Target, a bacterial beta-hydroxyacyl-ACP dehydratase: MRFHLIDRIEEVCYPKYITGVKCITLADDVFNEHFPGYPIFPGTLILEGMAQIGGSFFELIMKEKKLPLKRSVLVIVREAKFKKPAVPGDKLLYRAEVLDMQEDYGAVKVTASIDGAPCAEGELLFSFVDVPNENLQKSREDMYDICMKNTRIIRE

Starting design, a 65-residue minibinder: RRRYPVLLRQIVPKSNAPKVVRNAERLERRLSRERRDDGPRQRIRVVREDGDLVLVVILVEVEDD

Co-folded model of the target and the binder:
Amino acid sequence: MRFHLIDRIEEVCYPKYITGVKCITLADDVFNEHFPGYPIFPGTLILEGMAQIGGSFFELIMKEKKLPLKRSVLVIVREAKFKKPAVPGDKLLYRAEVLDMQEDYGAVKVTASIDGAPCAEGELLFSFVDVPNENLQKSREDMYDICMKNTRIIRE
Amino acid sequence: RRRYPVLLRQIVPKSNAPKVVRNAERLERRLSRERRDDGPRQRIRVVREDGDLVLVVILVEVEDD
Repeated sequence: MRFHLIDRIEEVCYPKYITGVKCITLADDVFNEHFPGYPIFPGTLILEGMAQIGGSFFELIMKEKKLPLKRSVLVIVREAKFKKPAVPGDKLLYRAEVLDMQEDYGAVKVTASIDGAPCAEGELLFSFVDVPNENLQKSREDMYDICMKNTRIIRE
Repeated sequence: RRRYPVLLRQIVPKSNAPKVVRNAERLERRLSRERRDDGPRQRIRVVREDGDLVLVVILVEVEDD
């Protein structure tokens, strides 16, 4: 599945945090049903974007550290909260901060904001699993090339 | 504040599904012990699809703040 809920990765600070954005447009297909005459970006899609940015960061850390590449799969969401609706024209800014990273799992705290105001937050835990297929790996790498074209990289 | 369920769907390689489920259960048990009081438990299930990929679903409880 393509990386559909993060448009750009804006900043990566290895190994501490990553930021990315999703631009919400009235052309997004979800607004055909959610809701006619009253478009609201679904909270479940905000959570999926949080998962995509968090999981992506663990994979980028693995590549940066030259560790065996693994796929990050979301397995637990804790303390998820929605604080305000997101609508067409909004730019969701996601920020994921690493809480813990082990050989077979990782945890991040993720926030989403709109113009500096809190929109959503949660703690997400990922299982790291093997990459069984070169075509899937290539597709993931192509996605990173698209999303990271102008990313600011910071190393500490 | 109200809590409500959200369904998250992920497609993973079939060969990885047992490890994803085991790790989720192990982590959930650890978190339950650390909480002292309960929180809603998450449920993770594999739904079989054709080919080398499977659908994994997670039921997540979210607070409306």

The site centers on the target's strand from Val73 to Arg78 and the loop through Lys83, with Leu47, Glu48, Tyr105, Leu125 and Ser127 nearby. The binder covers it with a helix and a three-stranded sheet. All structures and binding changes here are computed, and none has been checked by experiment. Each mutant is made from, and compared with, the best design so far, called the template.

## Mutant 1: positions 27 and 65

The binder bearing aspartate in place of Leu27 and threonine in place of Asp65 is predicted to underperform the template. In the template, helical Leu27 rests against target Tyr105, and terminal Asp65 makes a backbone hydrogen bond to target Phe82. The mutant cannot be placed reliably. Burying a charge at 27 is a plausible cost, though neither replacement is isolated.

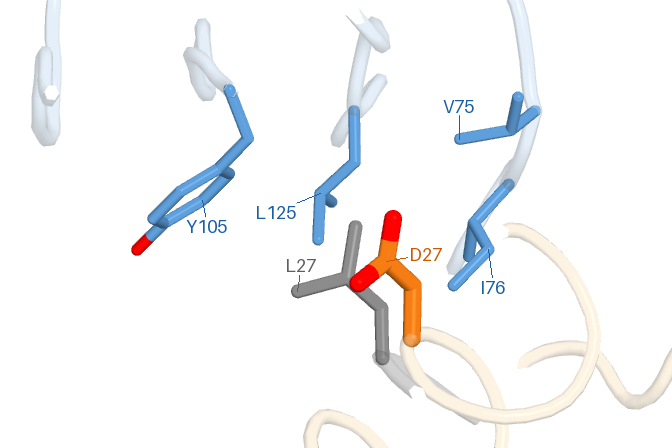
Aspartate in place of Leu27, overlaid on the template's pose near target Tyr105 and Leu125, with the old side chain gray, the new one orange and the target blue. Here and below, any dashes link polar atoms that lie close in one sampled model; only those that persist from model to model count as bonds in the text.

## Mutant 2: positions 1 and 63

With lysine in place of Arg1 and leucine in place of Glu63, computed binding is indistinguishable from the template's. Position 1 has no lasting contact either way. On the third strand, Leu63 keeps the backbone hydrogen bonds to target Ala80 and Phe82 and still leans on target Lys81, so the charge seems dispensable.

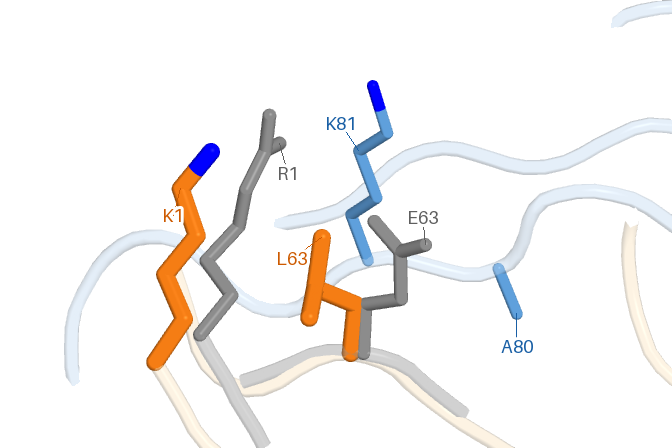
Lysine in place of Arg1 and leucine in place of Glu63, with target Ala80 and Lys81.

## Mutant 3: position 23

Valine in place of Asn23 boosts predicted binding. This helix position gives up a hydrogen bond to target Ser127 but still packs against it. Meanwhile, binder Lys19 gains a hydrogen bond to the backbone of target Phe128, and Leu27 reaches target Leu125. A compact nonpolar side chain probably lets the helix settle better. Val23 is carried forward.

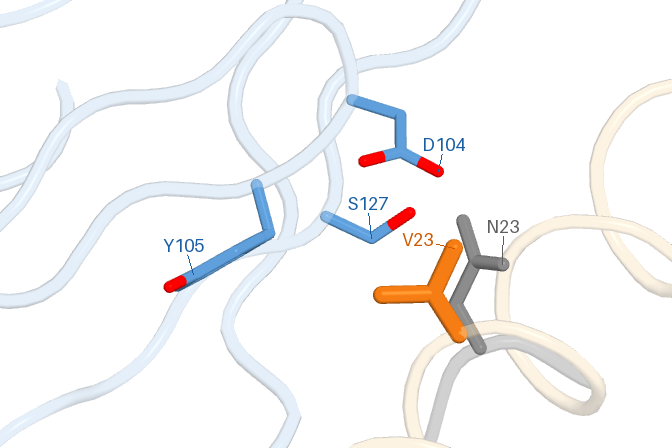
Valine in place of Asn23, with target Asp104, Tyr105 and Ser127.

## Mutant 4: positions 58, 60 and 64

The binder bearing leucine in place of Ile58, phenylalanine in place of Val60 and valine in place of Asp64 is expected to outperform the template. All three lie on the third strand. Leu58 still covers target Leu74 and Val75. Phe60 keeps target Val77 and extends to target Leu47, which binder Leu8 releases. Val64 packs against target Phe82, which aspartate only grazed. Fuller hydrophobic coverage likely helps, but the credit cannot be divided. All three are kept.

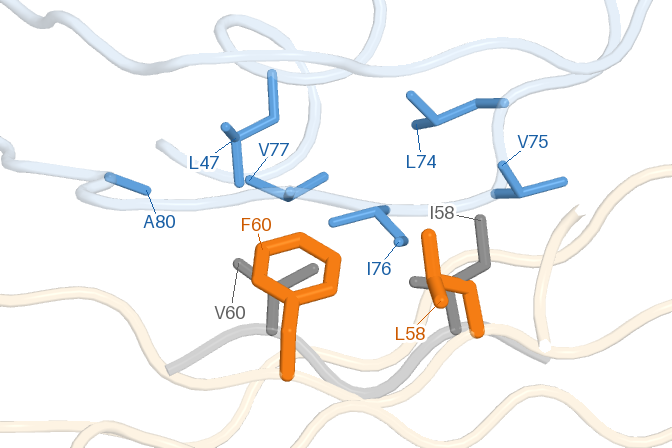
Leucine in place of Ile58 and phenylalanine in place of Val60, with target Leu47, Leu74, Val75 and Val77.

## Mutant 5: positions 27 and 64

With tryptophan in place of Leu27 and phenylalanine in place of Val64, modelled binding is inferior to the template's. Trp27 meets the same target residues as leucine (Ile76, Tyr105 and Leu125), and Phe64 stays on target Phe82. The larger rings find no new partners, while binder Ile44 loses target Val75, which suggests crowding.

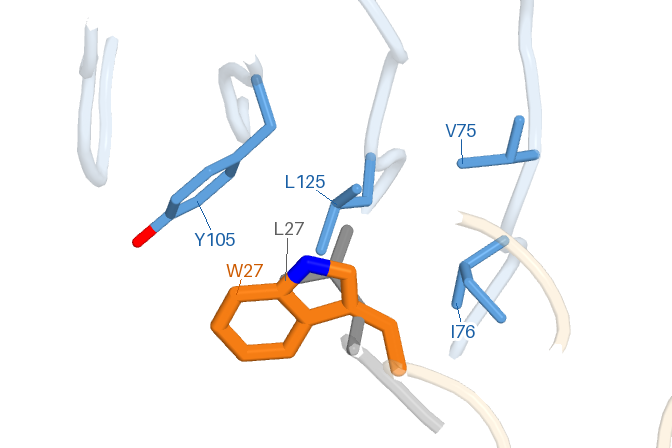
Tryptophan in place of Leu27, with target Ile76, Tyr105 and Leu125.

## Mutant 6: positions 27, 58 and 60

Methionine in place of Leu27, phenylalanine in place of Leu58 and tyrosine in place of Phe60 sharply reduce predicted binding. No dependable pose emerges, so the cause is unclear. All three original residues sit on largely nonpolar target surface, where a bigger ring or an added hydroxyl could be hard to accommodate.

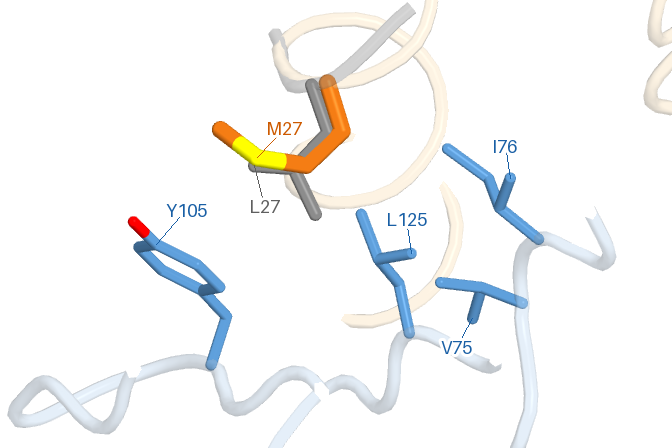
Methionine in place of Leu27, with target Ile76, Tyr105 and Leu125.

## Mutant 7: positions 31 and 42

The binder bearing alanine in place of Leu31 and asparagine in place of Gln42 is predicted to perform like the template. In the helix, Ala31 loses target Ile76 and only brushes target Arg78. In the loop, Asn42 stops packing on target Val77 but keeps the hydrogen bond to its backbone. Either both matter little or their effects cancel, and neither is kept.

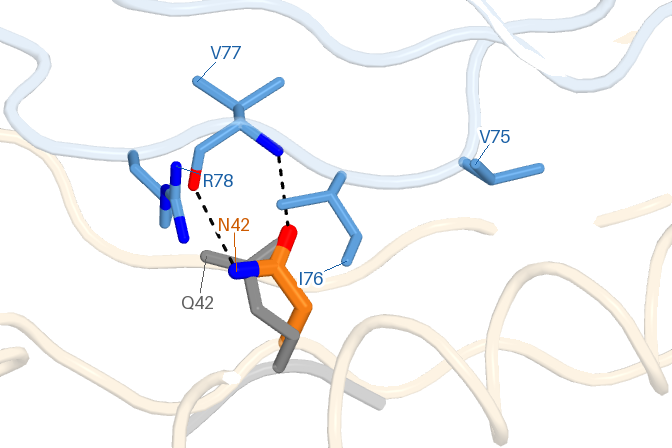
Asparagine in place of Gln42, with target Ile76, Val77 and Arg78.

## Mutant 8: positions 42, 58 and 64

With tryptophan in place of Gln42, isoleucine in place of Leu58 and lysine in place of Val64, computed binding is far inferior, and the pose is uncertain. Ile58 was accommodated in the starting design, so suspicion falls on the others. Tryptophan may not fit where glutamine bonds to target Val77, and lysine puts a charge beside target Phe82.

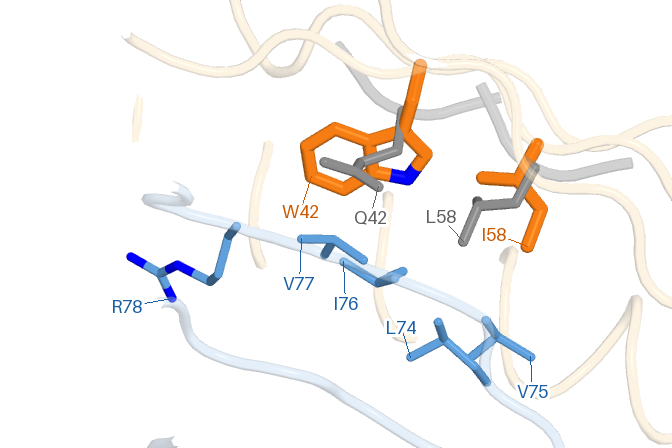
Tryptophan in place of Gln42 and isoleucine in place of Leu58, with target Leu74 through Arg78.

## Mutant 9: positions 27 and 31

Tryptophan in place of Leu27 and glutamate in place of Leu31 greatly reduce modelled binding. Trp27 again keeps leucine's partners. Glu31 forms a salt bridge with target Arg78 but leaves target Ile76, and binder Ala24 loses target Val75. The ion pair apparently cannot make up for disturbed packing along the helix.

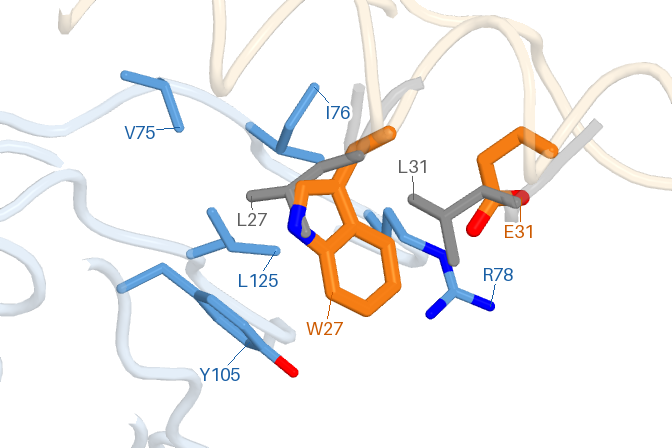
Tryptophan in place of Leu27 and glutamate in place of Leu31, with target Ile76, Arg78 and Tyr105.

## Mutant 10: position 65

The binder bearing asparagine in place of Asp65 is expected to match the template. Packing against target Lys83 disappears, while the backbone hydrogen bond to target Phe82 remains, suggesting that the terminal side chain adds little. Asp65 stays in the template.

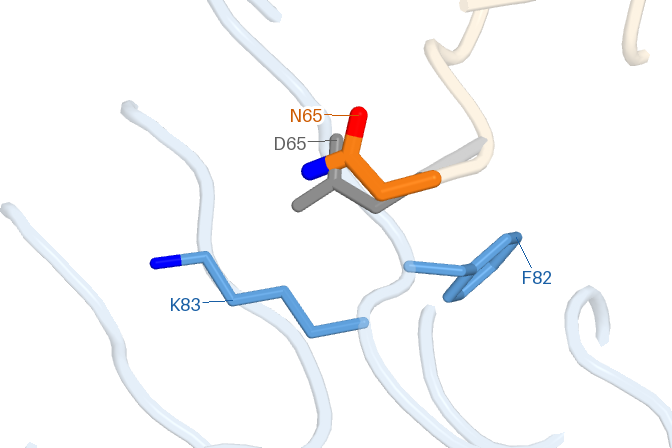
Asparagine in place of Asp65, with target Phe82 and Lys83.

## Mutant 11: positions 12 and 60

With isoleucine in place of Val12 and proline in place of Phe60, predicted binding is far inferior, and no convincing complex forms. Val12, on the first strand, only skims target Val73. Proline is the likelier problem, since it removes the ring covering target Leu47 and Val77 and lacks the backbone NH used in strand pairing.

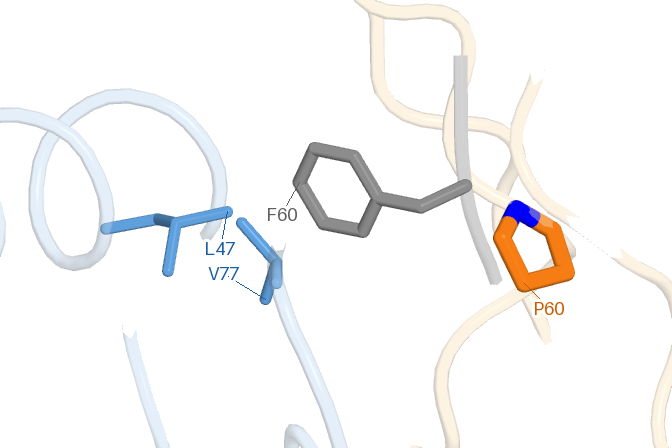
Proline in place of Phe60, with target Leu47 and Val77.

## Mutant 12: position 63

Aspartate in place of Glu63 does not appreciably alter computed binding. The shorter side chain still touches target Lys81, and the backbone bonds to target Ala80 and Phe82 persist. Like leucine earlier, it suggests that this position works mainly through strand pairing.

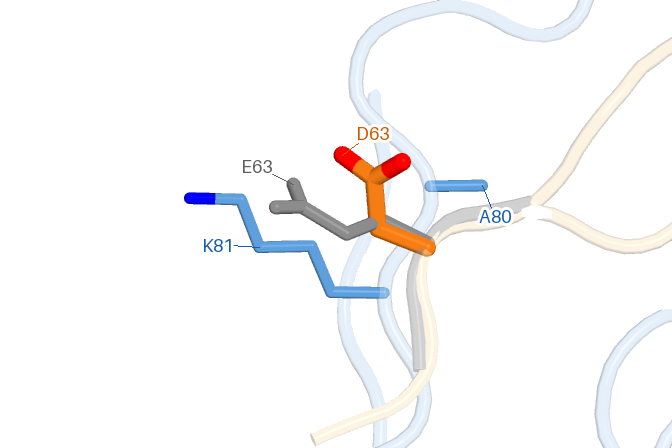
Aspartate in place of Glu63, with target Ala80 and Lys81.

## Mutant 13: position 26

The binder bearing lysine in place of Arg26 is predicted to perform on a par with the template. Both side chains reach from the helix to form a salt bridge with target Asp104, so either positive group seems adequate. Arg26 stays.

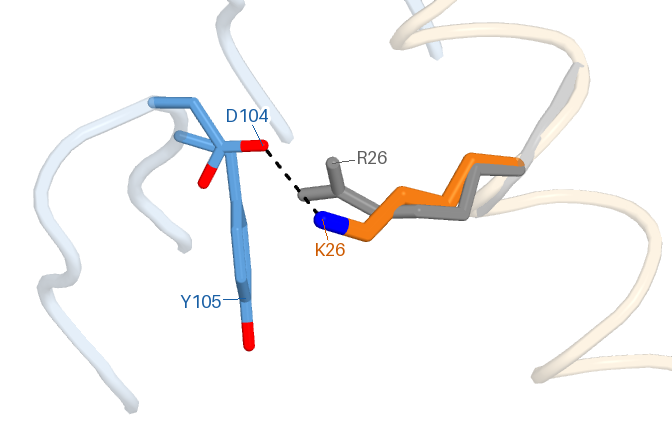
Lysine in place of Arg26, with target Asp104 and Tyr105.

## Mutant 14: positions 10 and 28

With arginine in place of Gln10 and lysine in place of Glu28, modelled binding is superior to the template's. On the first strand, Arg10 still packs on target Leu74 but trades a hydrogen bond to its backbone for a salt bridge with target Glu48. Helix position 28 only grazes target Ile76 before and after. Binder Asp38 also gains a salt bridge with target Arg78. Better charge pairing is a reasonable explanation, though neither replacement is tested alone. Both are carried forward.

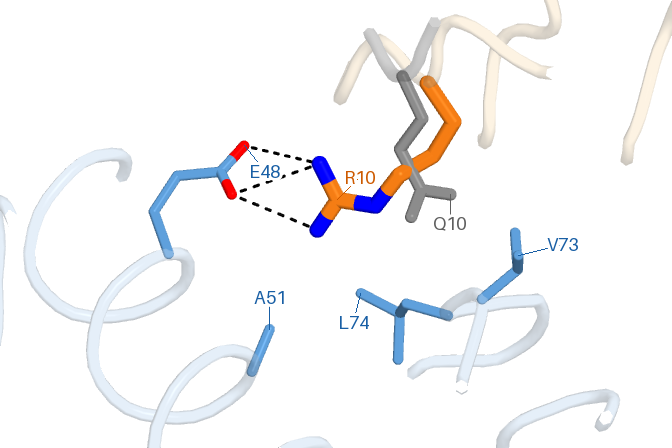
Arginine in place of Gln10, with target Glu48 and Leu74.

## Mutant 15: positions 44 and 65

Leucine in place of Ile44 and asparagine in place of Asp65 boost predicted binding. Leu44, on the second strand, packs on target Val75 as isoleucine did. Asn65 again lets go of target Lys83, and binder Asp38 loses its salt bridge. Asn65 alone was neutral in an earlier template, which points toward Leu44, but the contacts do not explain the gain. Both join the template.

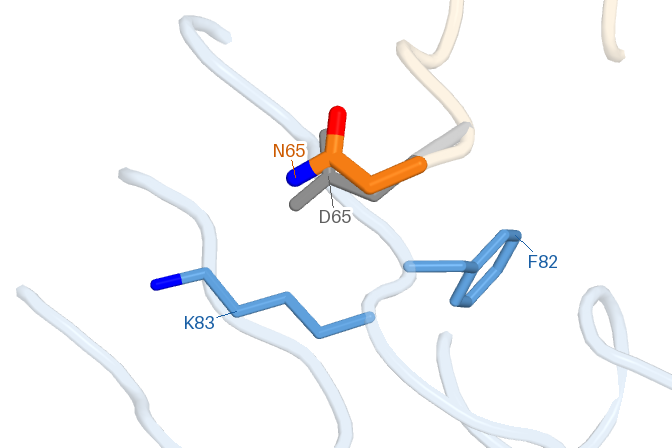
Asparagine in place of Asp65, with target Phe82 and Lys83.

## Mutant 16: position 63

The binder bearing glycine in place of Glu63 is expected to underperform the template badly. The backbone bonds survive, but packing on target Lys81 is gone. Binder Val64 also loses target Phe82, and binder Arg36 loses a backbone hydrogen bond with target Arg78. Since leucine and aspartate were tolerated, the position probably needs some side chain to cover that lysine and steady the strand.

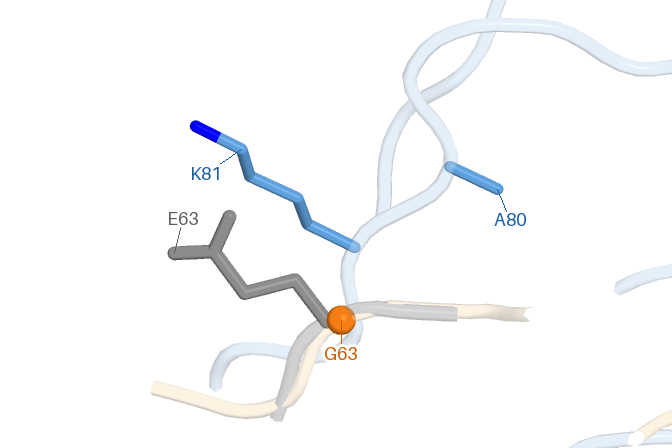
Glycine in place of Glu63, with target Ala80 and Lys81.

## Mutant 17: position 65

With alanine in place of Asn65, computed binding is indistinguishable from the template's. The backbone hydrogen bond to target Phe82 holds, another sign that the main chain does the work here. Asn65 stays.

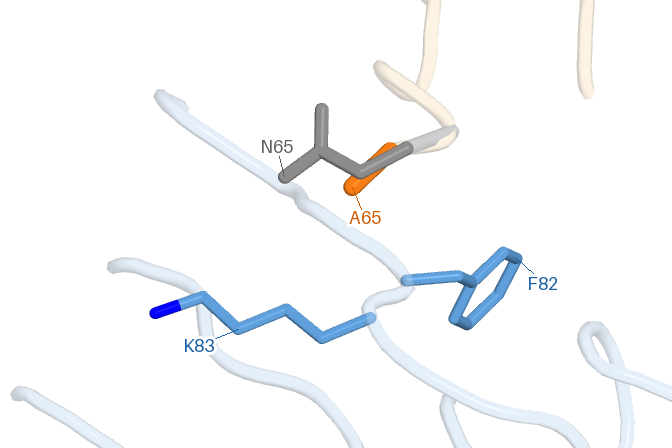
Alanine in place of Asn65, with target Phe82 and Lys83.

## Mutant 18: positions 44 and 58

Alanine in place of Leu44 and phenylalanine in place of Leu58 steeply reduce predicted binding. Ala44 no longer reaches target Val75, and Phe58 keeps that residue but loses target Leu74. Binder Leu8 picks up both, while Val62 and Val64 lose contacts with target Lys81 and Phe82, respectively. The sheet seems to shift, so a larger residue does not simply compensate for a smaller neighbor.

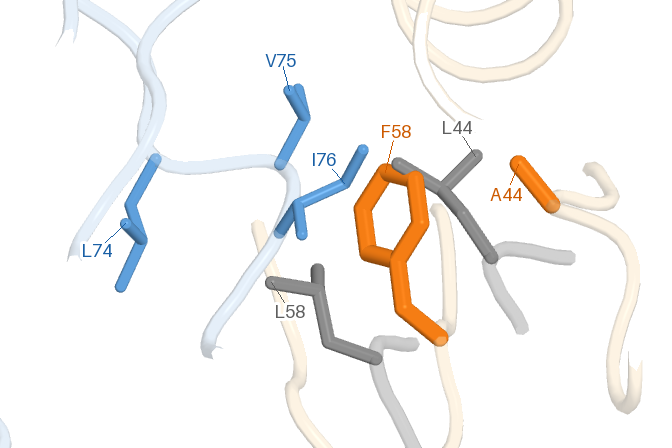
Alanine in place of Leu44 and phenylalanine in place of Leu58, with target Leu74, Val75 and Ile76.

## Mutant 19: position 42

The binder bearing asparagine in place of Gln42 is predicted to outperform the template. The hydrogen bond to the backbone of target Val77 persists. Binder Asp38 now packs and forms a salt bridge with target Arg78, displacing Arg36's packing there, and bonds to the backbone of target Glu79. The shorter amide may draw the loop closer. In mutant 7, Ala31 or the different template may have hidden this benefit. Asn42 is kept.

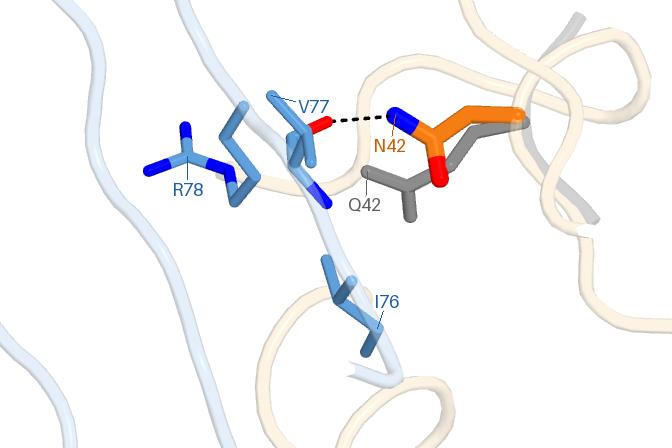
Asparagine in place of Gln42, with target Ile76, Val77 and Arg78.

## The resulting design

Mutant 19 is the best overall, with a confidently modelled interface and far better predicted binding than the start. It carries Arg10, Val23, Lys28, Asn42, Leu44, Leu58, Phe60, Val64 and Asn65.

Final sequence: RRRYPVLLRRIVPKSNAPKVVRVAERLKRRLSRERRDDGPRNRLRVVREDGDLVLVVLLFEVEVN

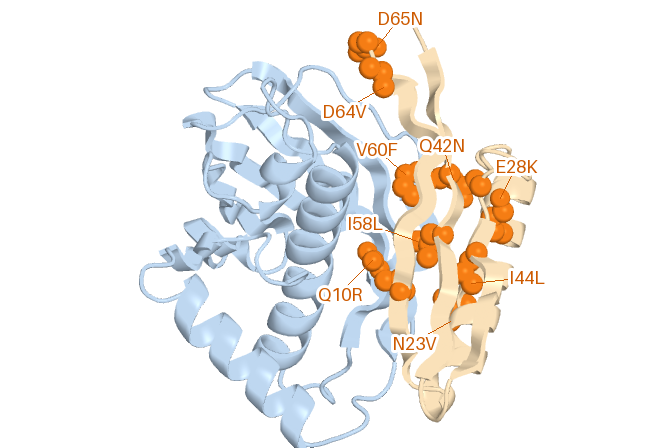
The final complex, with the target pale blue, the binder pale orange and side chains that differ from the start as orange spheres.

## What this target wants

The predictions favor closely fitted nonpolar side chains over the target's exposed strand: leucines at binder positions 44 and 58 over target Val75, phenylalanine at 60 over target Leu47 and Val77, and valine at 64 against target Phe82. On the helix, they favor valine at 23 against target Ser127 and leucine at 27 among target Ile76, Tyr105 and Leu125.

Around this core, the preferred models pair binder Arg10 with target Glu48, a positive residue at 26 with target Asp104, and Asp38 with target Arg78, while a short amide at 42 holds the backbone of target Val77. Positions 63 and 65 pair through their backbones and accept several side chains.

The clearest thing to avoid is glycine at 63. Every replacement of Leu27, phenylalanine at 58, proline or tyrosine at 60, alanine at 44 and tryptophan at 42 also appears only in designs predicted to bind worse, though always alongside other changes.